The target was the thioredoxin domain of human glutaredoxin-3.

Target sequence: AAGAAEAAVAAVEEVGSAGQFEELLRLKAKSLLVVHFWAPWAPQCAQMNEVMAELAKELPQVSFVKLEAEGVPEVSEKYEISSVPTFLFFKNSQKIDRLDGAHAPELTKKVQRHAS

Starting binder sequence: MVRRDIRRMRRELRRLKRYFRRLPASEEQEAVYERGAAKLEEMIREMRELERRGGTRREVRKTKRRYKVALSQLLSFAEEVEREARALGLPPRR

Predicted complex (target, then binder):
Amino acid sequence: AAGAAEAAVAAVEEVGSAGQFEELLRLKAKSLLVVHFWAPWAPQCAQMNEVMAELAKELPQVSFVKLEAEGVPEVSEKYEISSVPTFLFFKNSQKIDRLDGAHAPELTKKVQRHAS
Amino acid sequence: MVRRDIRRMRRELRRLKRYFRRLPASEEQEAVYERGAAKLEEMIREMRELERRGGTRREVRKTKRRYKVALSQLLSFAEEVEREARALGLPPRR
């Protein structure tokens, strides 16, 4: 169990296509799915990835993924992602919350709130 | 038609570059901007390649959509730099 949990935390999964994104929404429908929209040129995104990794260790029942915003424009346009970092929160394949900006305390608060 | 798209993309990027140049950005902020601008330049090069080899409508549309997303994000970054500068009382550059 410990080995399986450690393996699951080893990486925040990157979503590379709209199809992969839609599949994840279905696969993770029964739990909280947190999606980090990021860009490699924005160092705040790297910082927020570290925050997300710590939350993933703390709350293994929550799924965290990241998506390079310009690499999957269909999804970014659908959810009106105009800046990075942006976090979307999903349950039952539905967007239930959003956080715009590199606000680590607010990210933590929202994840903990929706995970319960 | 791709040629018109390339001209528009270049015009948009030039406007953003002029805007950012006036901002009193820190060295760190400047570096972030330069990385984002380089990505936009890369996408314009992709469009020129599609024009040269006669790329499909789907390929052109995808690159245009990617560019629009990236441009929006870099513009948002520049606007944040401006807001921070105003909060600190920093005047625009010449």

All structures and outcomes here were predicted computationally, not measured.

## Candidate 1: S72I

S72, on the binder's third helix, hydrogen-bonded to the backbone of target S82. Variant S72I had higher predicted affinity than the starting design and was carried forward. Isoleucine gave up the hydrogen bond and rested against S82 instead, suggesting that nonpolar contact was worth more here than a bond that water could also supply.

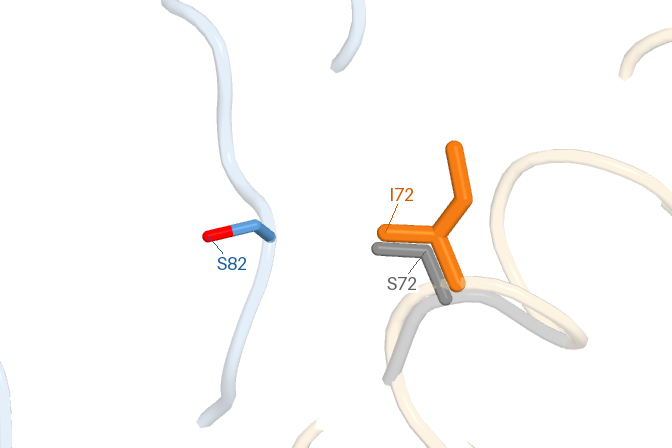
S72I beside target S82, with the old side chain in gray, the new one in orange and the target in blue. These views use one predicted model apiece and draw its polar contacts as dashes; some don't hold up in repeat predictions, and the text doesn't count them.

## Candidate 2: K39R

K39, on the binder's second helix, formed a salt bridge with target E70. The K39R variant's modelled grip was about as tight as before, and the change was not kept. Arginine bridged to both target E68 and E70, and contacts appeared elsewhere, but binder R35 let go of target W41 and binder K62 left target P73. The gains and losses may have cancelled.

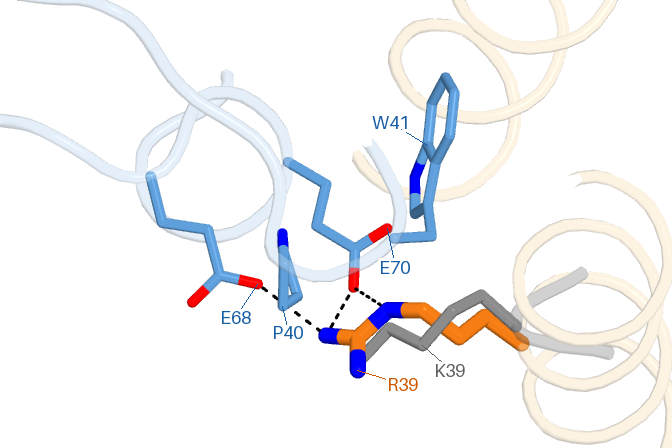
K39R with target P40, W41, E68 and E70.

## Candidate 3: V69L

V69, on the binder's third helix, sat among target A69, E70, P73 and S76. For predicted binding, V69L was severely detrimental, so valine stayed. The variant could not be placed reliably on the target. Leucine branches farther from the backbone than valine, and that shape may have fitted the site poorly.

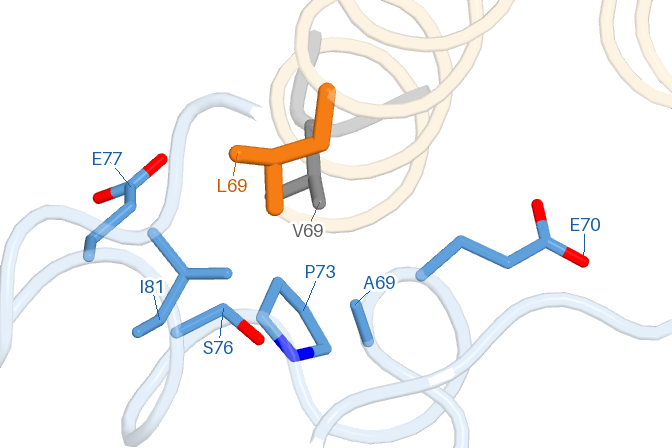
V69L among target A69, E70, P73 and S76.

## Candidate 4: R35M

R35, on the binder's second helix, lay against target W41 and hydrogen-bonded to its backbone. According to the model, R35M decreased binding, and it was dropped. Methionine still touched W41 but could not donate the hydrogen bond. Binder F77 gained contact with W41, while binder M43 lost contact with target E70. Either loss could have contributed.

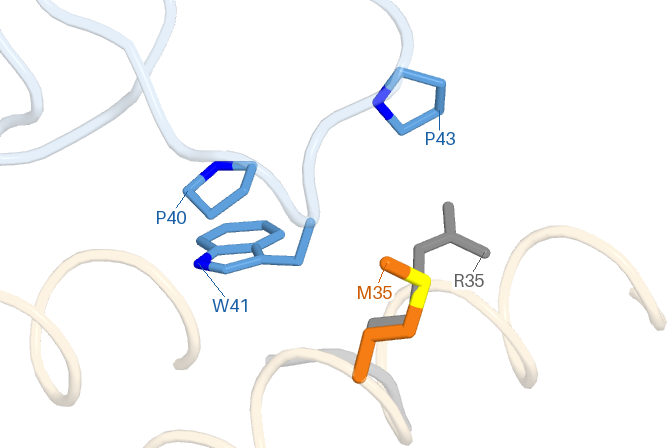
R35M near target P40, W41 and P43.

## Candidate 5: I72Y

Binder I72 rested against target S82 in the best design so far. Variant I72Y had far lower predicted affinity, and isoleucine was retained. No dependable bound arrangement emerged. A site that accommodated serine and isoleucine may have lacked room for a large, rigid aromatic ring.

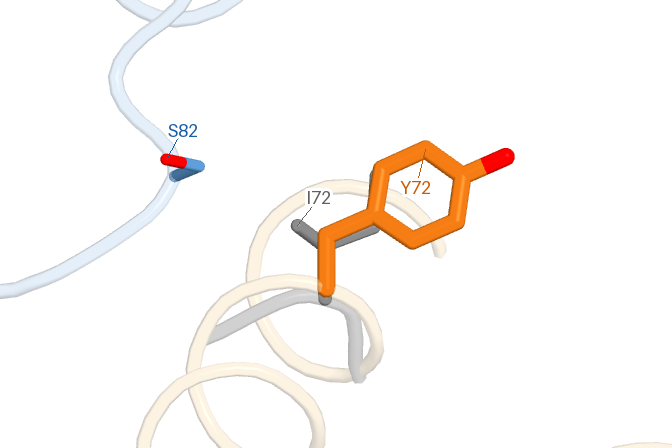
I72Y beside target S82.

## Candidate 6: K39R/M43L

K39R/M43L altered neighboring turns of the binder's second helix, where K39 paired with the charge of target E70 and M43 leaned on the same residue. The variant's predicted grip was tighter than before, and both changes were carried forward. R39 kept the salt bridge and also packed against E70, while L43 preserved methionine's contact. Since K39R alone had been neutral, the less flexible leucine probably helped, either by itself or together with arginine.

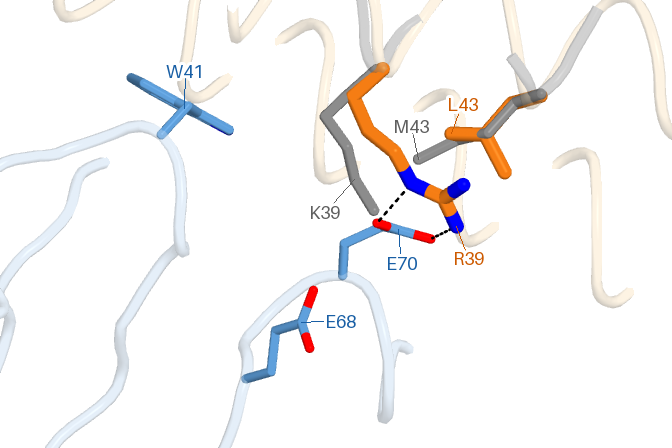
K39R/M43L with target W41, E68 and E70.

## Candidate 7: V32E

V32, on the binder's second helix, touched target W41 and P43. As far as binding went, V32E was predicted to be very harmful, and it was set aside. The binder's position became uncertain. Pressing a carboxylate against tryptophan and proline rings would probably strip away its water without offering an opposite charge in return.

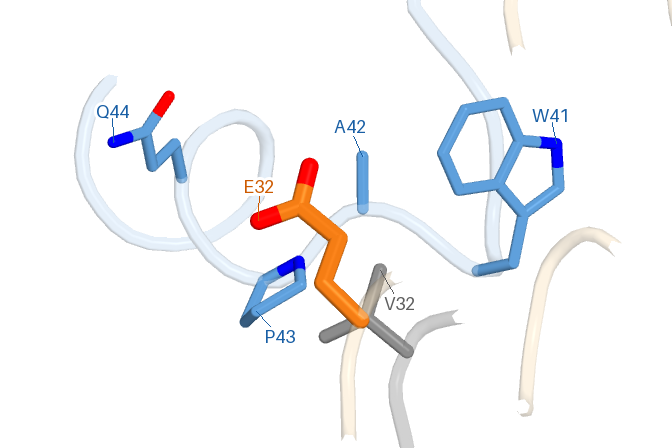
V32E near target W41, A42, P43 and Q44.

## Candidate 8: R66S

R66, on the binder's third helix, lay across target E70 and P73. In the model, R66S sharply decreased binding, so arginine remained. Serine hydrogen-bonded to the E70 backbone but lost the packing, and binder K62 lost its salt bridge to target E74. New contacts with target S82, S83 and V84 apparently could not make up for removing a long, positive side chain from this acidic surface.

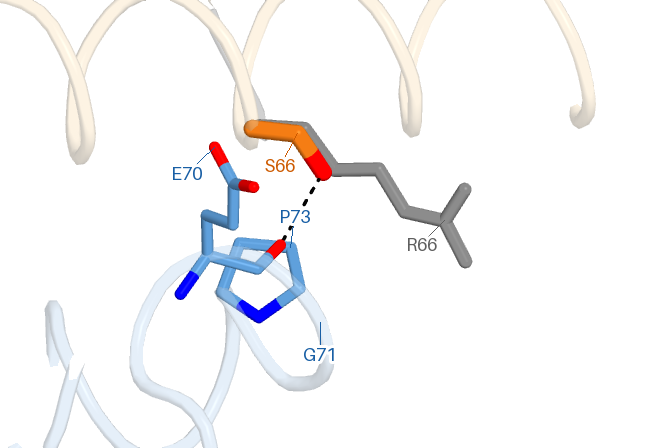
R66S with target E70, G71 and P73.

## Candidate 9: R66K

R66K kept the positive charge at the binder position that covered target E70 and P73. Predicted affinity was far lower than for the best design so far, and the change was dropped. Lysine touched the same residues, so the contacts did not explain the result. Arginine's broad, flat guanidinium group may have offered something that charge alone could not.

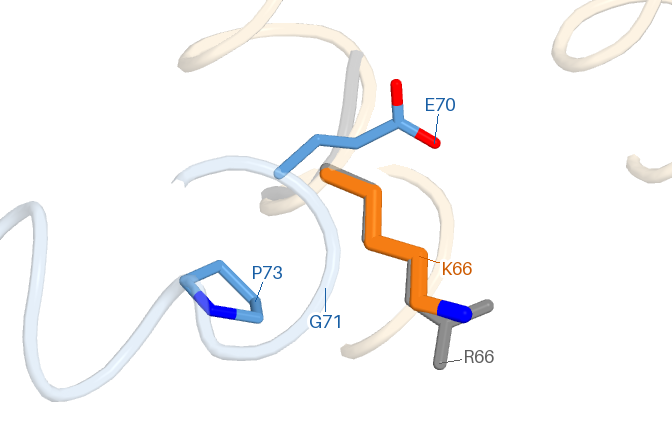
R66K with target E70, G71 and P73.

## Candidate 10: Q73A

Q73, on the binder's third helix, was in contact with target W41. The Q73A variant's computed hold was much looser than before, and glutamine stayed. Alanine still touched W41 and hydrogen-bonded to it through the binder backbone. Binder R66 and F77 gained contacts, but binder V32, R35 and K62 lost packing against target P43, W41 and P73, respectively. So small a side chain may have let the interface settle into a poorer fit.

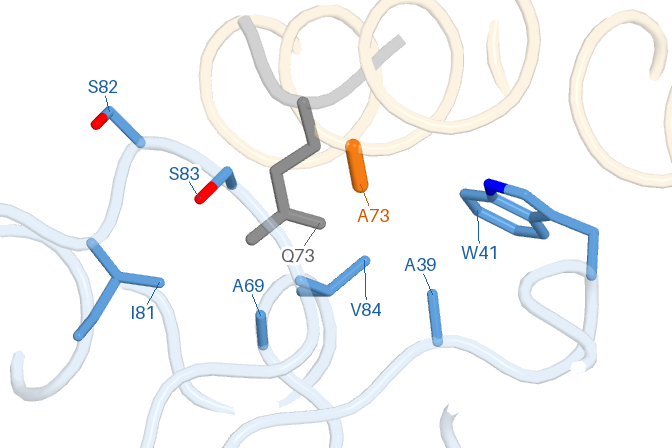
Q73A among target W41, S82, S83 and V84.

## Candidate 11: V32T

V32T exchanged a methyl for a hydroxyl where the binder met target W41 and P43. For predicted binding the change was beneficial, and it was carried forward. Threonine retained valine's contacts, and binder Q73 now also reached target S83 and V84. Keeping the branched shape while adding uncharged polarity may have allowed a favorable shift in how the helices sat.

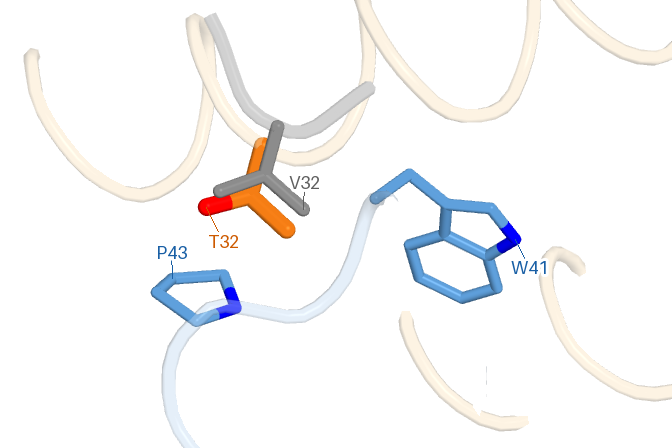
V32T beside target W41 and P43.

## Candidate 12: S76L

The binder's S76, on its third helix, lay against target S83. According to the model, S76L greatly reduced binding, and serine was kept. The predicted complex was too uncertain to assign new contacts. Leucine may have been too bulky for the point where the helix passed this target loop.

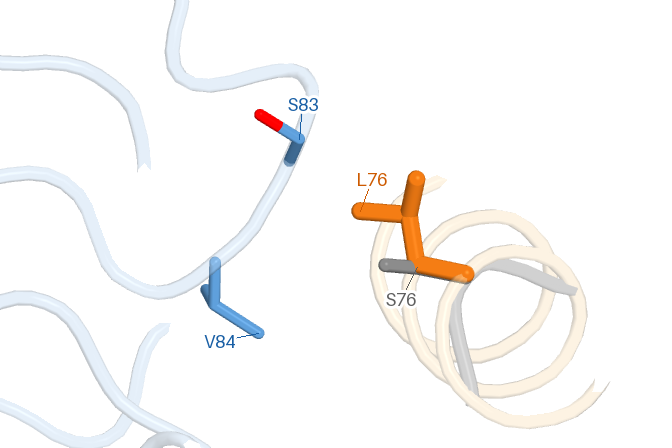
S76L near target S83 and V84, with the old binder laid onto the new pose.

## Candidate 13: R65H

R65, on the binder's third helix, ran along target P73 and E74 and formed a salt bridge with target E77. Variant R65H had much lower computed affinity and was discarded. It had no well-defined position on the target. Histidine is shorter and mostly uncharged at neutral pH, so it probably could not replace arginine against this acidic helix.

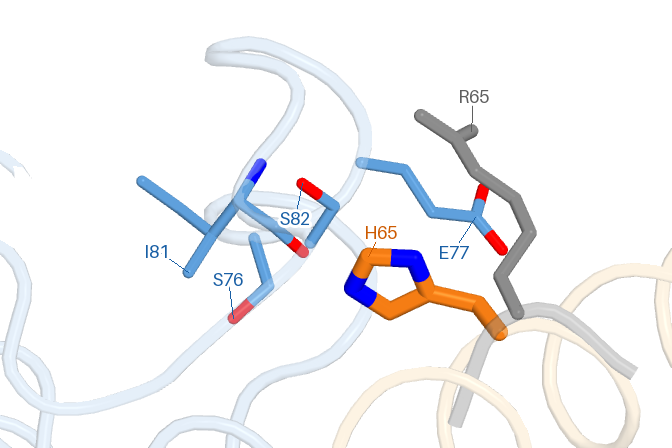
R65H near target S76, E77, I81 and S82, with the old binder superimposed on the new pose.

## Candidate 14: R66H/S76I

R66H/S76I replaced binder R66, which covered target E70 and P73, and binder S76, which touched target S83. The variant's predicted grip was far looser than before, and neither change was kept. No trustworthy complex was obtained. Other replacements at each position had been costly alone, so either the lost arginine or the added bulk could have been responsible.

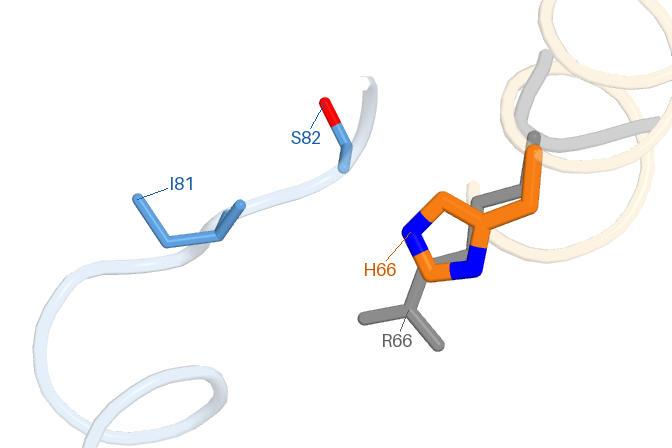
R66H near target I81 and S82, with the old binder overlaid on the new pose.

## Candidate 15: Q73N

Binder Q73 touched target W41, S83 and V84 in the best design so far. As far as predicted binding went, Q73N was roughly neutral, and it was not adopted. The shorter asparagine lost W41 but stayed against S83 and V84 and hydrogen-bonded to their backbone. Those bonds may have offset the missing contact with the ring.

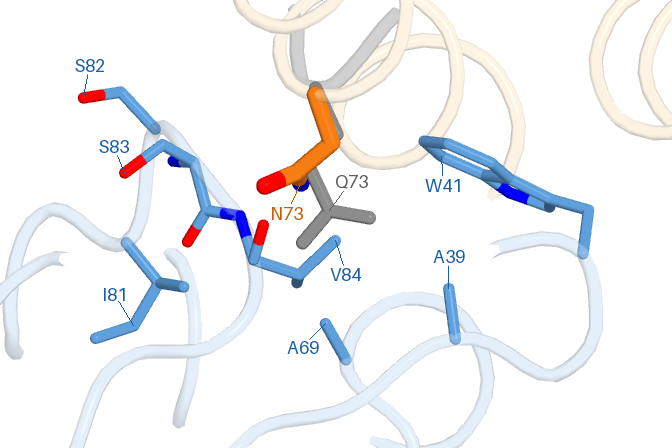
Q73N among target W41, S82, S83 and V84.

## Candidate 16: Q73L

Q73L put a nonpolar side chain in place of the binder glutamine that met target W41, S83 and V84. In the model, it increased binding, and it was carried forward. Leucine held those contacts and added target S82, while binder S76 hydrogen-bonded to the S82 backbone. Leucine probably filled the space between the tryptophan and the loop without the cost of burying an amide.

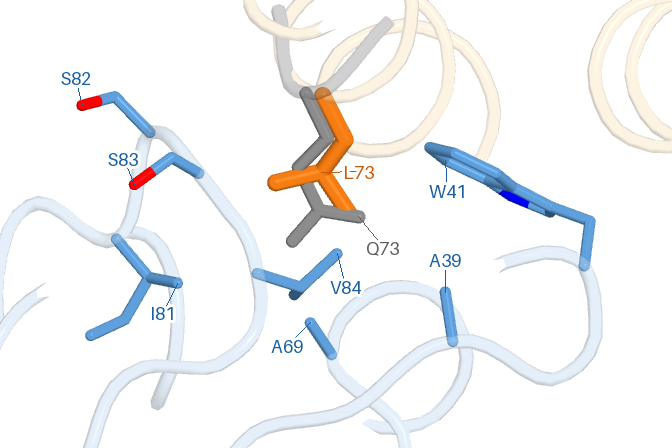
Q73L among target W41, S82, S83 and V84.

## Candidate 17: R35S/V69M

R35S/V69M replaced binder R35, which touched target W41 and bonded to its backbone, and binder V69, which sat among target A69, E70, P73 and S76. Predicted affinity was similar to that of the best design so far, and the pair was not kept. Serine touched W41 without the hydrogen bond, and methionine kept all of valine's partners except P73. Binder K62 took over from R65 in packing against target E74, and binder S76 lost its bond to target S82. The changes may each have been tolerated or may have offset one another; neither was tried alone.

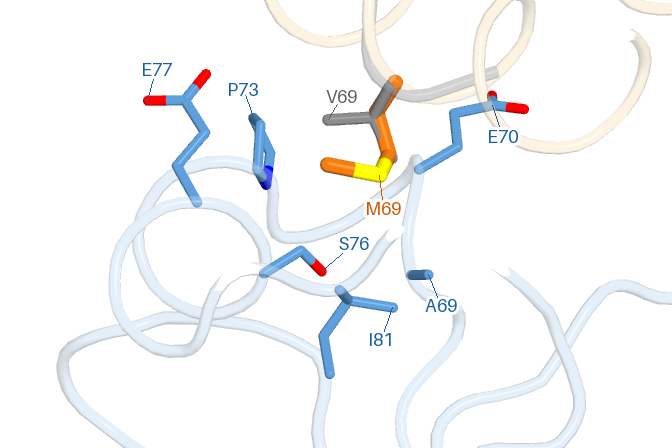
V69M among target A69, E70, P73 and S76.

## What the predictions favored

The best design overall was candidate 16, which carried V32T/K39R/M43L/S72I/Q73L. Its predicted binding ranked far above that of the start, and its interface was modelled with confidence.

Final binder sequence: MVRRDIRRMRRELRRLKRYFRRLPASEEQEATYERGAARLEELIREMRELERRGGTRREVRKTKRRYKVALILLLSFAEEVEREARALGLPPRR

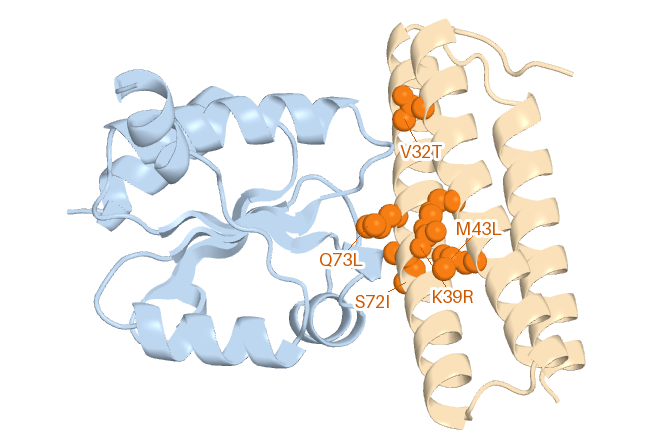
The whole final complex, with the target in pale blue, the binder in pale orange and the side chains that differ from the start as orange spheres.

Around target W41 and P43, the predictions favored a compact, uncharged residue at binder position 32, with threonine ahead of valine and glutamate far behind. Binder R35, L73, L74 and F77 also lay against W41. Arginine was preferred to methionine at position 35, although serine was tolerated alongside V69M.

Along the acidic target stretch from E70 to E77, the predictions favored long, positive side chains, with binder R39, K62, R65 and R66 all forming salt bridges. Histidine at binder position 65 was strongly disfavored, as were serine and even lysine at 66. Nonpolar packing came from binder L43, favored in combination with R39, and from V69, where leucine was very costly but methionine was tolerated alongside R35S.

At the target loop from S82 to V84, the predictions favored medium-sized aliphatic side chains at binder positions 72 and 73, namely isoleucine and leucine, with a small serine at 76. The changes to avoid there were tyrosine at 72, truncation to alanine at 73 and a bulky residue such as leucine at 76.